Side-chain recognition between a minibinder and YlqD

The target was the YlqD protein of Brevibacillus, or possibly one domain of it. Its binding site combined a helical surface, where leucines lay among charged and polar residues, with neighboring strands and loops. The binder was an 86-residue miniprotein. Every structure and every effect on binding described here came from computation, with nothing measured.

Target sequence: MISIERLVHVKVVLTEKTKTILREEYERKAQYVHMELEQWRFQRKKILAEAEKRGSEGVRLAQERLDQEEGTLREKLELISLQLEQVERLPLESELHQQTLKSQIEMEVGDRWNEKMADAEIIIRDGIVIEIRQGGKSL

Starting binder sequence: MYISDQGGRTLLYIPERDPDTGDEFSLYFPAPLTPAQRRELDAELAALTAIPGIVRRQLRIARFMFRFVEELEAAGRDPEFFFQWR

Modelled complex:
């Protein structure tokens, strides 16, 4: 008998309570990124002022870098907006992936490889484990 | 990146982590994909490997998934899909 790692996917059932929690979480993340953008805009002015000491080429290079970094933050805001839209569109009782864990299983001669190595799932509803699956089948 | 097909469900797990925030991305379809749908997903995932930056990759796959869900709904399928940026 030998011990082998296998993946366990933890999923949460979308209830009204969970939907509210997710909405609030994404709204908080959006607020944080908005604050980062405002902070970055203040820093941008300082960086460009320093770059002006190095002439027009220095300003051009600084602008390119600053635009890339601001673009990343704006892309994060768009991503959060899509996540909020998804939360509102998902039907109740959808199973949402939360995290993936690893667990140990024991392998013996005679075991069916594909069945034993199939990923497991833990289904949680409002904080309670309501189902455990292996290869899609309830245990 | 990992795709798991179990009990008529398809899980796409992308364990890429944003180095600044620690956020990771995961996605699943609770219904089986047709061979054509699976090929479309595989092509999109392959295109993602050429994109630098985790946020941009996450945004591209999110945009793809909204379009893909619209296609499934138009075909009379009732897809559940979910992505999470933690």
């Amino acid at each position: 008998m030998i011990s082998i790692e296998r993946l366990v996917h933890v999923k949460v059932v979308l209830t009204e309570k969970t939907k509210t929690i997710l909405r609030e979480e994404y709204e908080r993340k959006a607020q944080y990124v908005h604050m980062e953008l405002e902070q970055w805009r203040f820093q941008r002015k300082k960086i460009l002022a320093e770059a002006e000491k190095r002439g027009s080429e220095g300003v051009r290079l600084a602008q390119e870098r600053l635009d890339q970094e601001e673009g990343t933050l704006r892309e994060k805001l768009e991503l959060i907006s899509l996540q909020l839209e998804q939360v509102e569109r998902l039907p109740l009782e959808s199973e949402l992936h939360q995290q993936t864990l690893k667990s140990q299983i024991e392998m013996e001669v005679g075991d069916r490889w594909n069945e034993k190595m199939a990923d497991a799932e833990i289904i949680i509803r409002d904080g309670i484990v309501i189902e455990i699956r292996q290869g899609g089948k309830s245990l | 990146m990992y795709i798991s097909d179990q009990g008529g469900r398809t899980l796409l797990y992308i364990p890429e982590r944003d180095p600044d925030t620690g956020d990771e991305f995961s996605l699943y379809f609770p219904a089986p994909l047709t061979p054509a749908q699976r090929r479309e997903l595989d092509a999109e995932l392959a295109a993602l490997t050429a994109i630098p930056g985790i946020v941009r990759r996450q945004l591209r796959i999110a945009r793809f998934m909204f379009r893909f869900v619209e296609e499934l709904e138009a075909a009379g399928r009732d897809p559940e899909f979910f992505f999470q940026w933690r």

Initially, the binder's second helix lay along the target from Glu75 to Arg89, while its strands reached target His9, Gln86, His97 and Asp119. Each variant made two substitutions in the parent sequence, the best binder up to that point, and was compared with it.

The first variant combined Asp23→Glu and Asp78→Leu. Asp23, in the third strand, only grazed target Lys29, and the loop residue Asp78 had no lasting contact. The variant ranked far better and became the parent sequence. Glu23 formed a salt bridge with target Lys76, plausibly through the reach of its extra methylene group. Leu78 stayed clear of the target, though an indirect contribution remained possible.

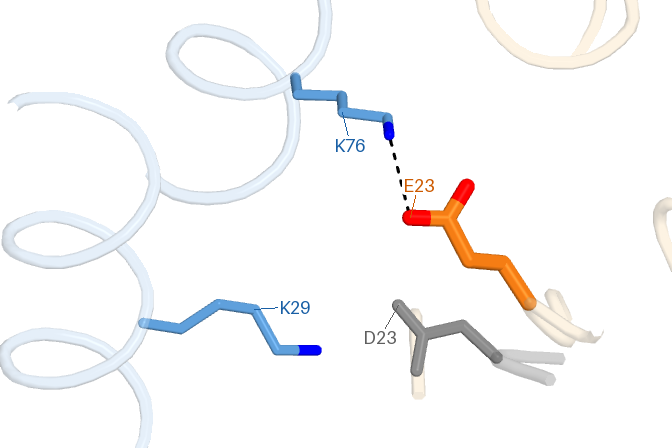
Asp23→Glu with target Lys29 and Lys76, showing the old side chain in gray, the new in orange and target residues in blue. Throughout, dashed lines are the polar contacts of just the one model drawn; only those that persist from model to model count as bonds in the text.

Leu12→Met was paired with Tyr28→Leu. Leu12 did not engage the target, whereas Tyr28, in the third strand, rested against target His9, Lys11 and His97 and hydrogen-bonded to Lys11. The pair was predicted to impair binding severely. The binder shifted, Met12 made no contact, and Leu28 merely brushed target Glu95. Leucine lacks the flat ring and hydroxyl that probably suited this polar patch.

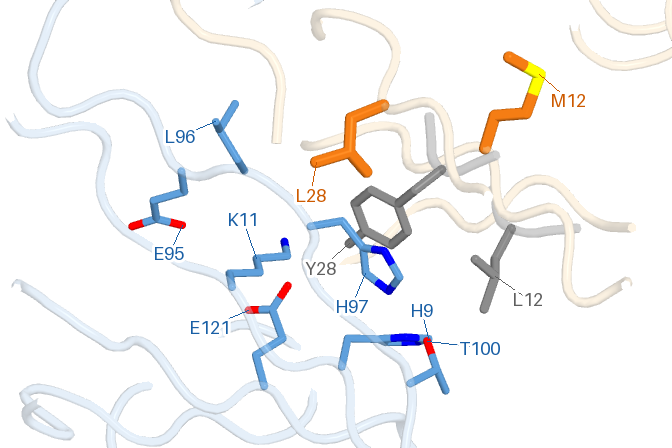
Tyr28→Leu and Leu12→Met, with target residues including His9, Lys11, Glu95 and His97.

Gly53→Asn altered a non-contacting loop residue, and Phe66→Met replaced a second-helix ring lying against target Leu82, Glu85 and Gln86. This was a much poorer predicted binder. In a shifted pose, Asn53 grazed target Thr72 and Met66 retained only Glu85, suggesting that a flexible chain covered this surface less well than a ring.

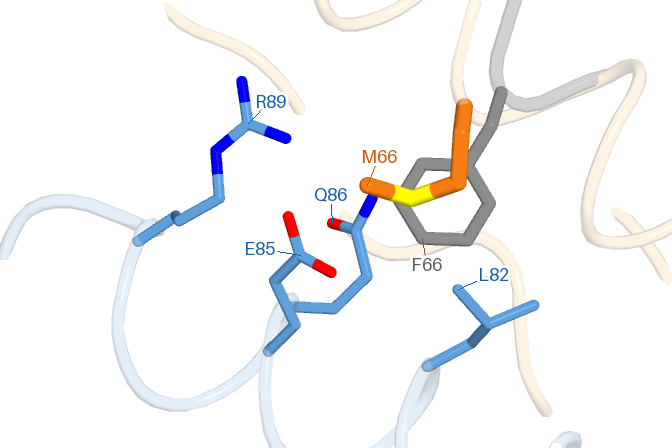
Phe66→Met with target Leu82, Glu85, Gln86 and Arg89.

Thr10→Val, at a second-strand position without target contacts, accompanied Glu70→Ile, at a helical position lightly touching target Arg89. The variant ranked worse. Neither new residue reached the target, and binder Val69 lost contact with Arg89. Removing a negative charge near that arginine may have mattered, but the contacts explained little.

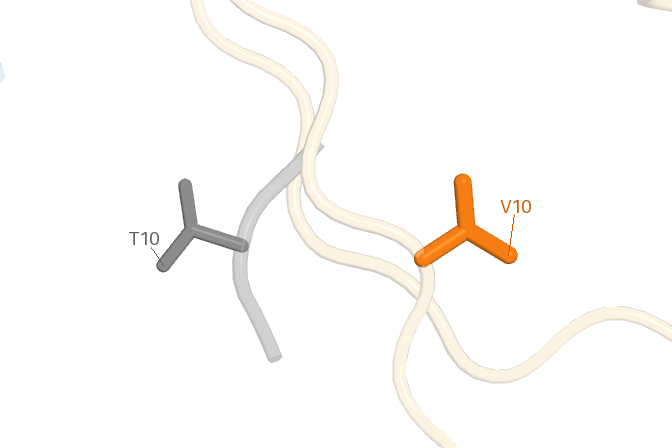
Thr10→Val, with the old binder overlaid on the new pose and no target residue near enough to draw.

Ile54→Pro changed a non-contacting residue at the start of the second helix, while Phe66→Met again replaced the ring on target Leu82, Glu85 and Gln86. Together they were predicted to be very harmful. The binder moved, with Pro54 off the target and Met66 against target Glu85 and Arg89. Repeated loss of the Leu82 and Gln86 contacts implicated position 66, without isolating it.

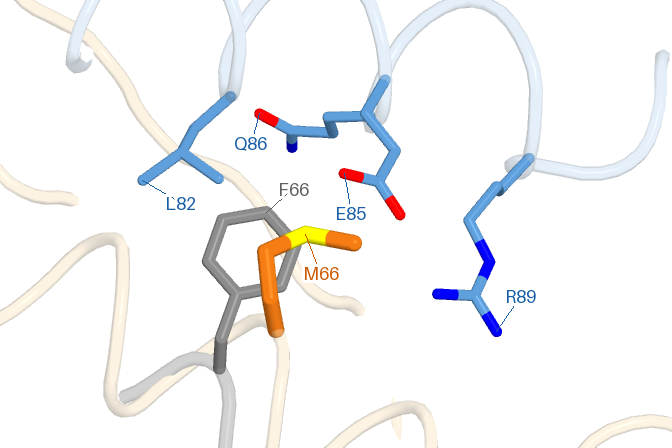
Phe66→Met beside target Leu82, Glu85, Gln86 and Arg89.

Arg56→Trp and Arg63→Tyr both lay in the second helix. Arg56 formed a salt bridge with target Glu75, and Arg63 skimmed target Glu78 and Leu82. The variant ranked far worse. Its placement was too uncertain to assign contacts, but removing two positive charges opposite an acidic stretch was a plausible cause.

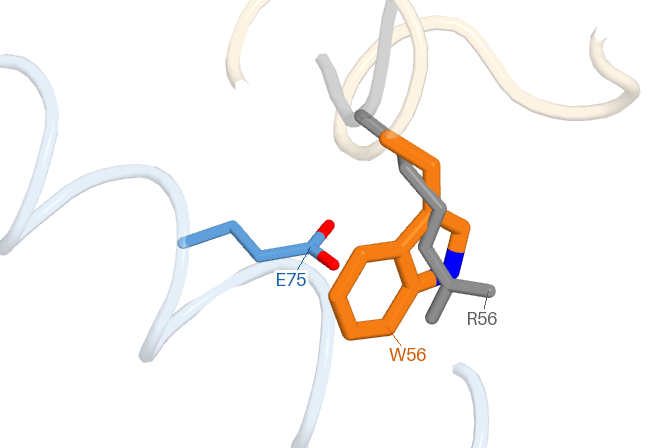
Arg56→Trp with target Glu75, the variant overlaid on the parent's pose.

Glu70→Pro, near target Arg89, was combined with Phe83→Tyr. Phe83, in the fourth strand, lay against target Leu79 and Gln83, its backbone hydrogen-bonded to target Gln86. Predicted binding fell sharply. The pose shifted, Pro70 made no contact, and Tyr83 kept only Gln83. The added hydroxyl may have fitted poorly, and proline may have distorted the helix.

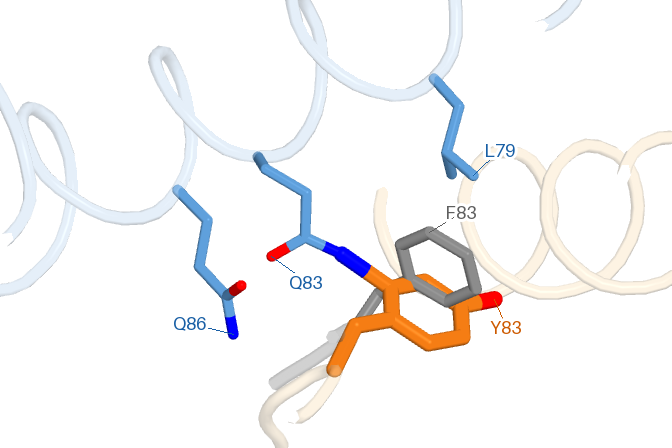
Phe83→Tyr with target Leu79, Gln83 and Gln86.

Tyr28→His replaced the ring contacting target His9, Lys11 and His97, and Glu70→Trp replaced the acid near target Arg89. A far poorer predicted binder resulted, for which no reliable complex emerged. Histidine, although aromatic, may have been too short to reproduce tyrosine's contacts, and the bulky tryptophan could also have interfered.

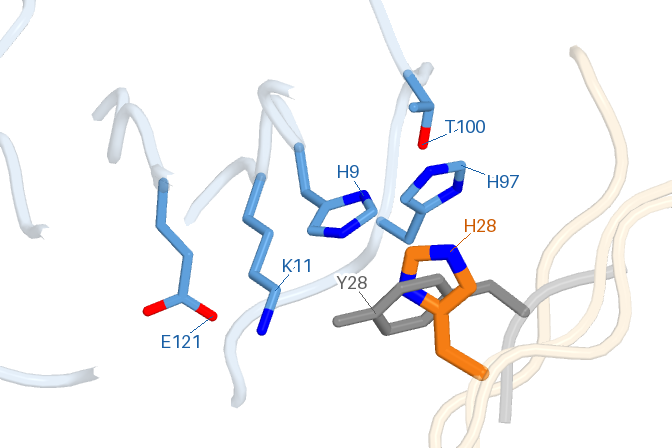
Tyr28→His overlaid on the parent's pose, with target residues including His9, Lys11 and His97.

Phe66→Ile and Phe81→Gln removed two rings that touched target Gln86, the former also covering target Leu82 and Glu85. The variant ranked far worse and adopted a different pose. Ile66 held only Leu82, while Gln81 grazed target Arg89 and Pro91. Aromatic surface around Gln86 apparently helped to position the binder.

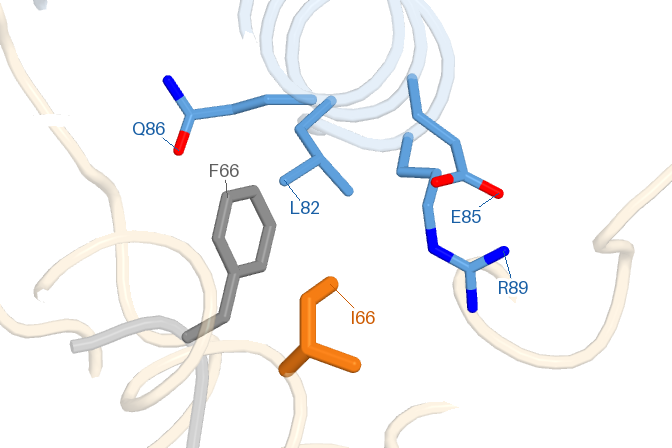
Phe66→Ile with target Leu82, Glu85, Gln86 and Arg89.

Glu70→Ala shortened the side chain near target Arg89, and Phe83→Ile replaced the ring on target Leu79 and Gln83. These substitutions were predicted to impair binding greatly. Ala70 made no contact. Ile83 preserved the backbone hydrogen bond to target Gln86 but left Leu79 and Gln83, suggesting that hydrophobicity could not stand in for shape.

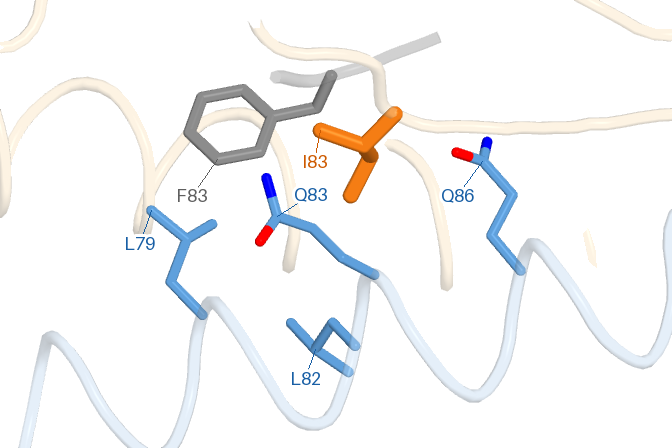
Phe83→Ile with target Leu79, Leu82, Gln83 and Gln86.

In the third strand, Glu23→Ala removed the salt-bridge partner of target Lys76, and Phe25→Leu removed a ring touching target Leu79. The combination ranked far worse. Neither smaller residue engaged the target, and binder Tyr28 also lost its contacts, so both substitutions may have loosened the strand's hold.

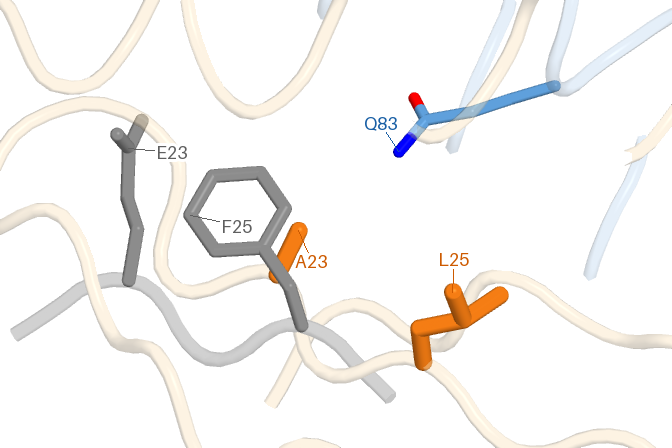
Glu23→Ala and Phe25→Leu with target Gln83, the old binder overlaid on the new pose.

Arg56→Ala was joined by Arg86→Phe. Arg56 paired with target Glu75, while the C-terminal Arg86 brushed target Lys29, Gln98 and Gln99. The change was predicted to be highly harmful. The binder shifted, Ala56 scarcely reached Glu75, and Phe86 found no partner. As with tryptophan at position 56, the missing charge was a likely contributor.

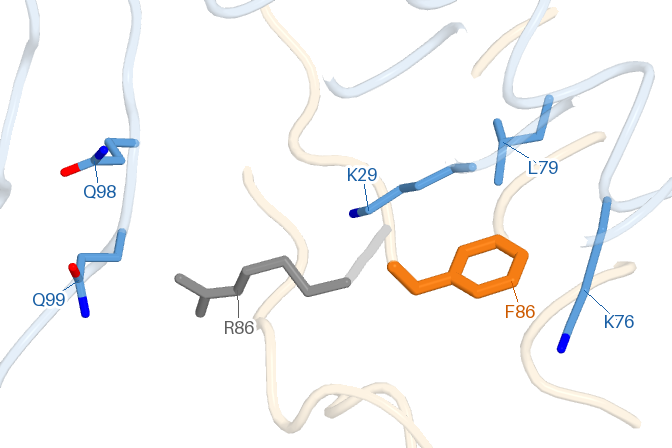
Arg86→Phe with target Lys29, Lys76, Leu79, Gln98 and Gln99.

Leu12→Val changed a non-contacting residue, and Phe82→Leu changed a fourth-strand residue that lay against target Gln86, Leu96 and His97. This variant was a much poorer predicted binder. In the shifted complex neither new residue touched the target. Leucine was perhaps too small to span the gap between the target's helix and strand, although position 12 could have affected the binder's fold.

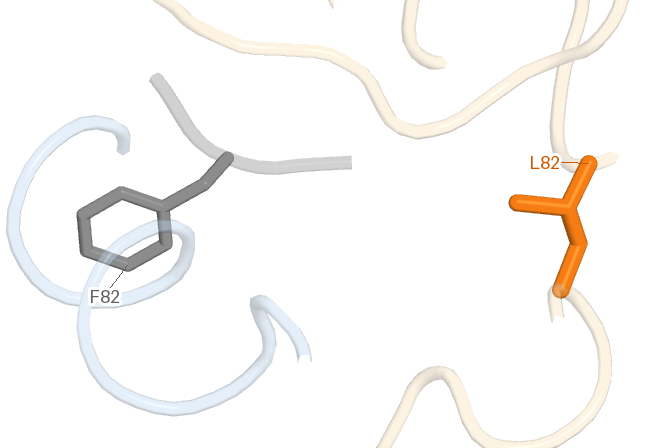
Phe82→Leu, with the old binder overlaid on the new pose and no target residue within drawing range.

Glu73→Gly removed a salt bridge to target Arg89, while Phe83→Trp enlarged the ring on target Leu79 and Gln83. The pair ranked far worse. Gly73 made no contact, and the binder shifted, placing Trp83 against target Leu22, Tyr26 and Leu96 with a backbone hydrogen bond to target His97. These new contacts evidently did not offset the losses, which included the bridge from binder Glu23 to target Lys76.

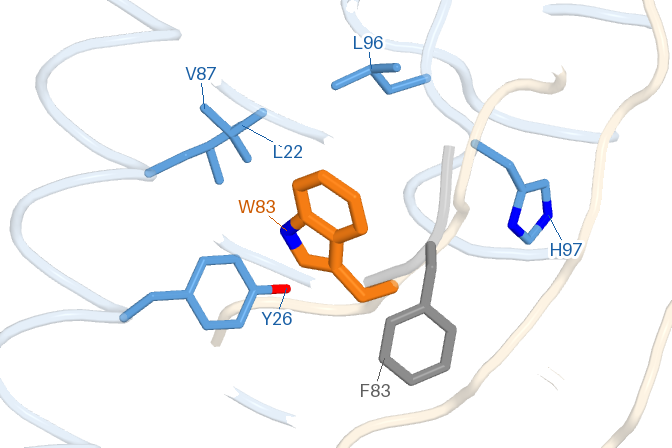
Phe83→Trp with target Leu22, Tyr26, Val87, Leu96 and His97, the old binder overlaid on the new pose.

Pro30→Lys, in the third strand, and Gly53→Pro, in the loop before the second helix, both replaced residues without lasting target contacts. They were predicted to improve binding greatly, and this variant became the parent sequence. Lys30 formed a salt bridge with target Glu121, despite the like charge of target Lys11 nearby. Pro53 made no contact but may have stiffened the loop, so neither substitution could take sole credit. Binder Glu70 also took over from Glu73 as the partner of target Arg89.

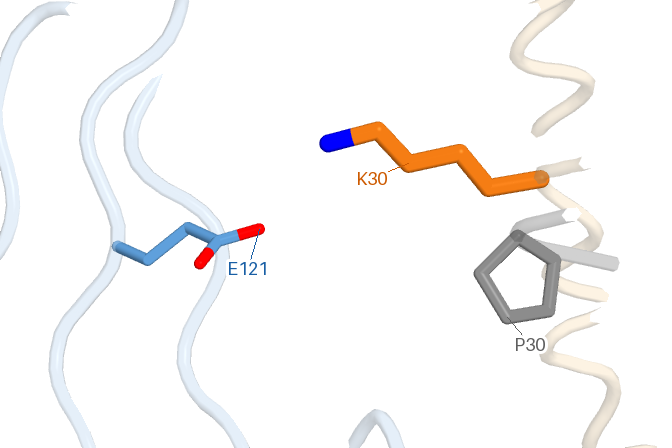
Pro30→Lys with target Glu121.

Glu80→Trp and Gln84→Asn altered the fourth strand. Glu80 bridged to target Lys11 while lying near target Glu121, and Gln84 hydrogen-bonded to the target backbone at His97 and Gln98. The variant ranked worse. Trp80 settled against target Glu95 and Leu96, the shorter Asn84 bonded to target Tyr26, and binder Lys30 lost its bridge to Glu121. The original polar network was probably worth more than the added nonpolar contact.

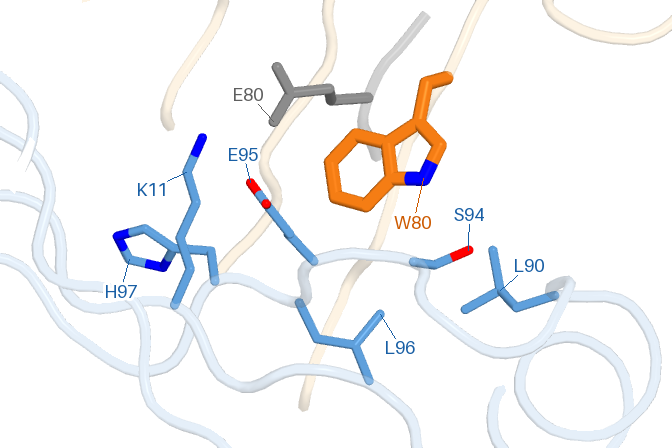
Glu80→Trp with target residues including Lys11, Glu95 and Leu96.

Gln6→Asp was combined with Phe66→Arg. Gln6, in the first strand, hydrogen-bonded to target Asp119, and Phe66 rested on target Leu82 and Gln86. Predicted binding was much poorer, and the binder shifted. Asp6 lost contact, possibly repelled by Asp119. Arg66 kept Leu82 and gained a salt bridge to target Glu85 but, like methionine and isoleucine there, gave up Gln86.

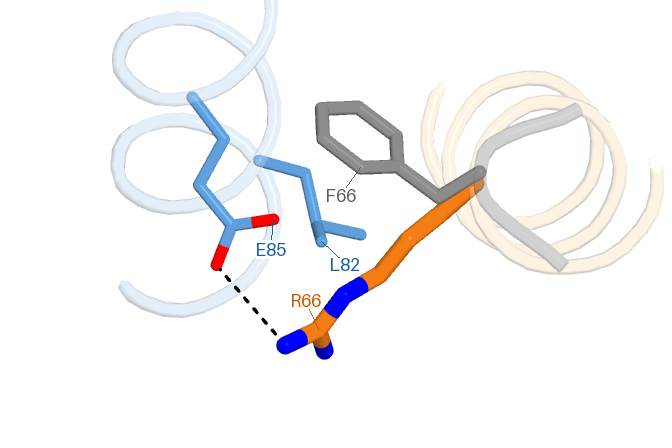
Phe66→Arg with target Leu82 and Glu85, the old binder overlaid on the new pose.

The best design thus carried Asp23→Glu, Pro30→Lys, Gly53→Pro and Asp78→Leu. It ranked far better than the start, and its interface was predicted with confidence.

Final binder sequence: MYISDQGGRTLLYIPERDPDTGEEFSLYFKAPLTPAQRRELDAELAALTAIPPIVRRQLRIARFMFRFVEELEAAGRLPEFFFQWR

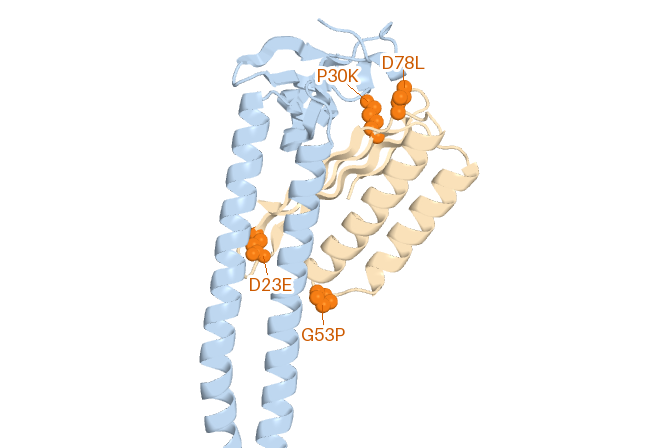
The final complex, with the target pale blue, the binder pale orange and side chains differing from the start as orange spheres.

Because substitutions came in pairs, preferences at single positions remained inferences. The predictions favored an aromatic center on the binder: Tyr28 against target His9, Lys11 and His97, Phe66 on target Leu82 and Gln86, Phe82 among target Gln86, Leu90 and Leu96, and Phe83 on target Leu79 and Gln83. Around it they favored long, complementary charges, with Glu23, Glu70 and Glu80 meeting target Lys76, Arg89 and Lys11, and Lys30, Arg56 and Arg63 meeting target Glu121, Glu75 and Glu78. Binder Gln6 and Gln84 supplied hydrogen bonds to target Asp119 and the His97–Gln98 backbone. The predictions argued against reshaping the aromatic side chains even conservatively, trading salt bridges for hydrophobic bulk, or placing an acid opposite target Asp119.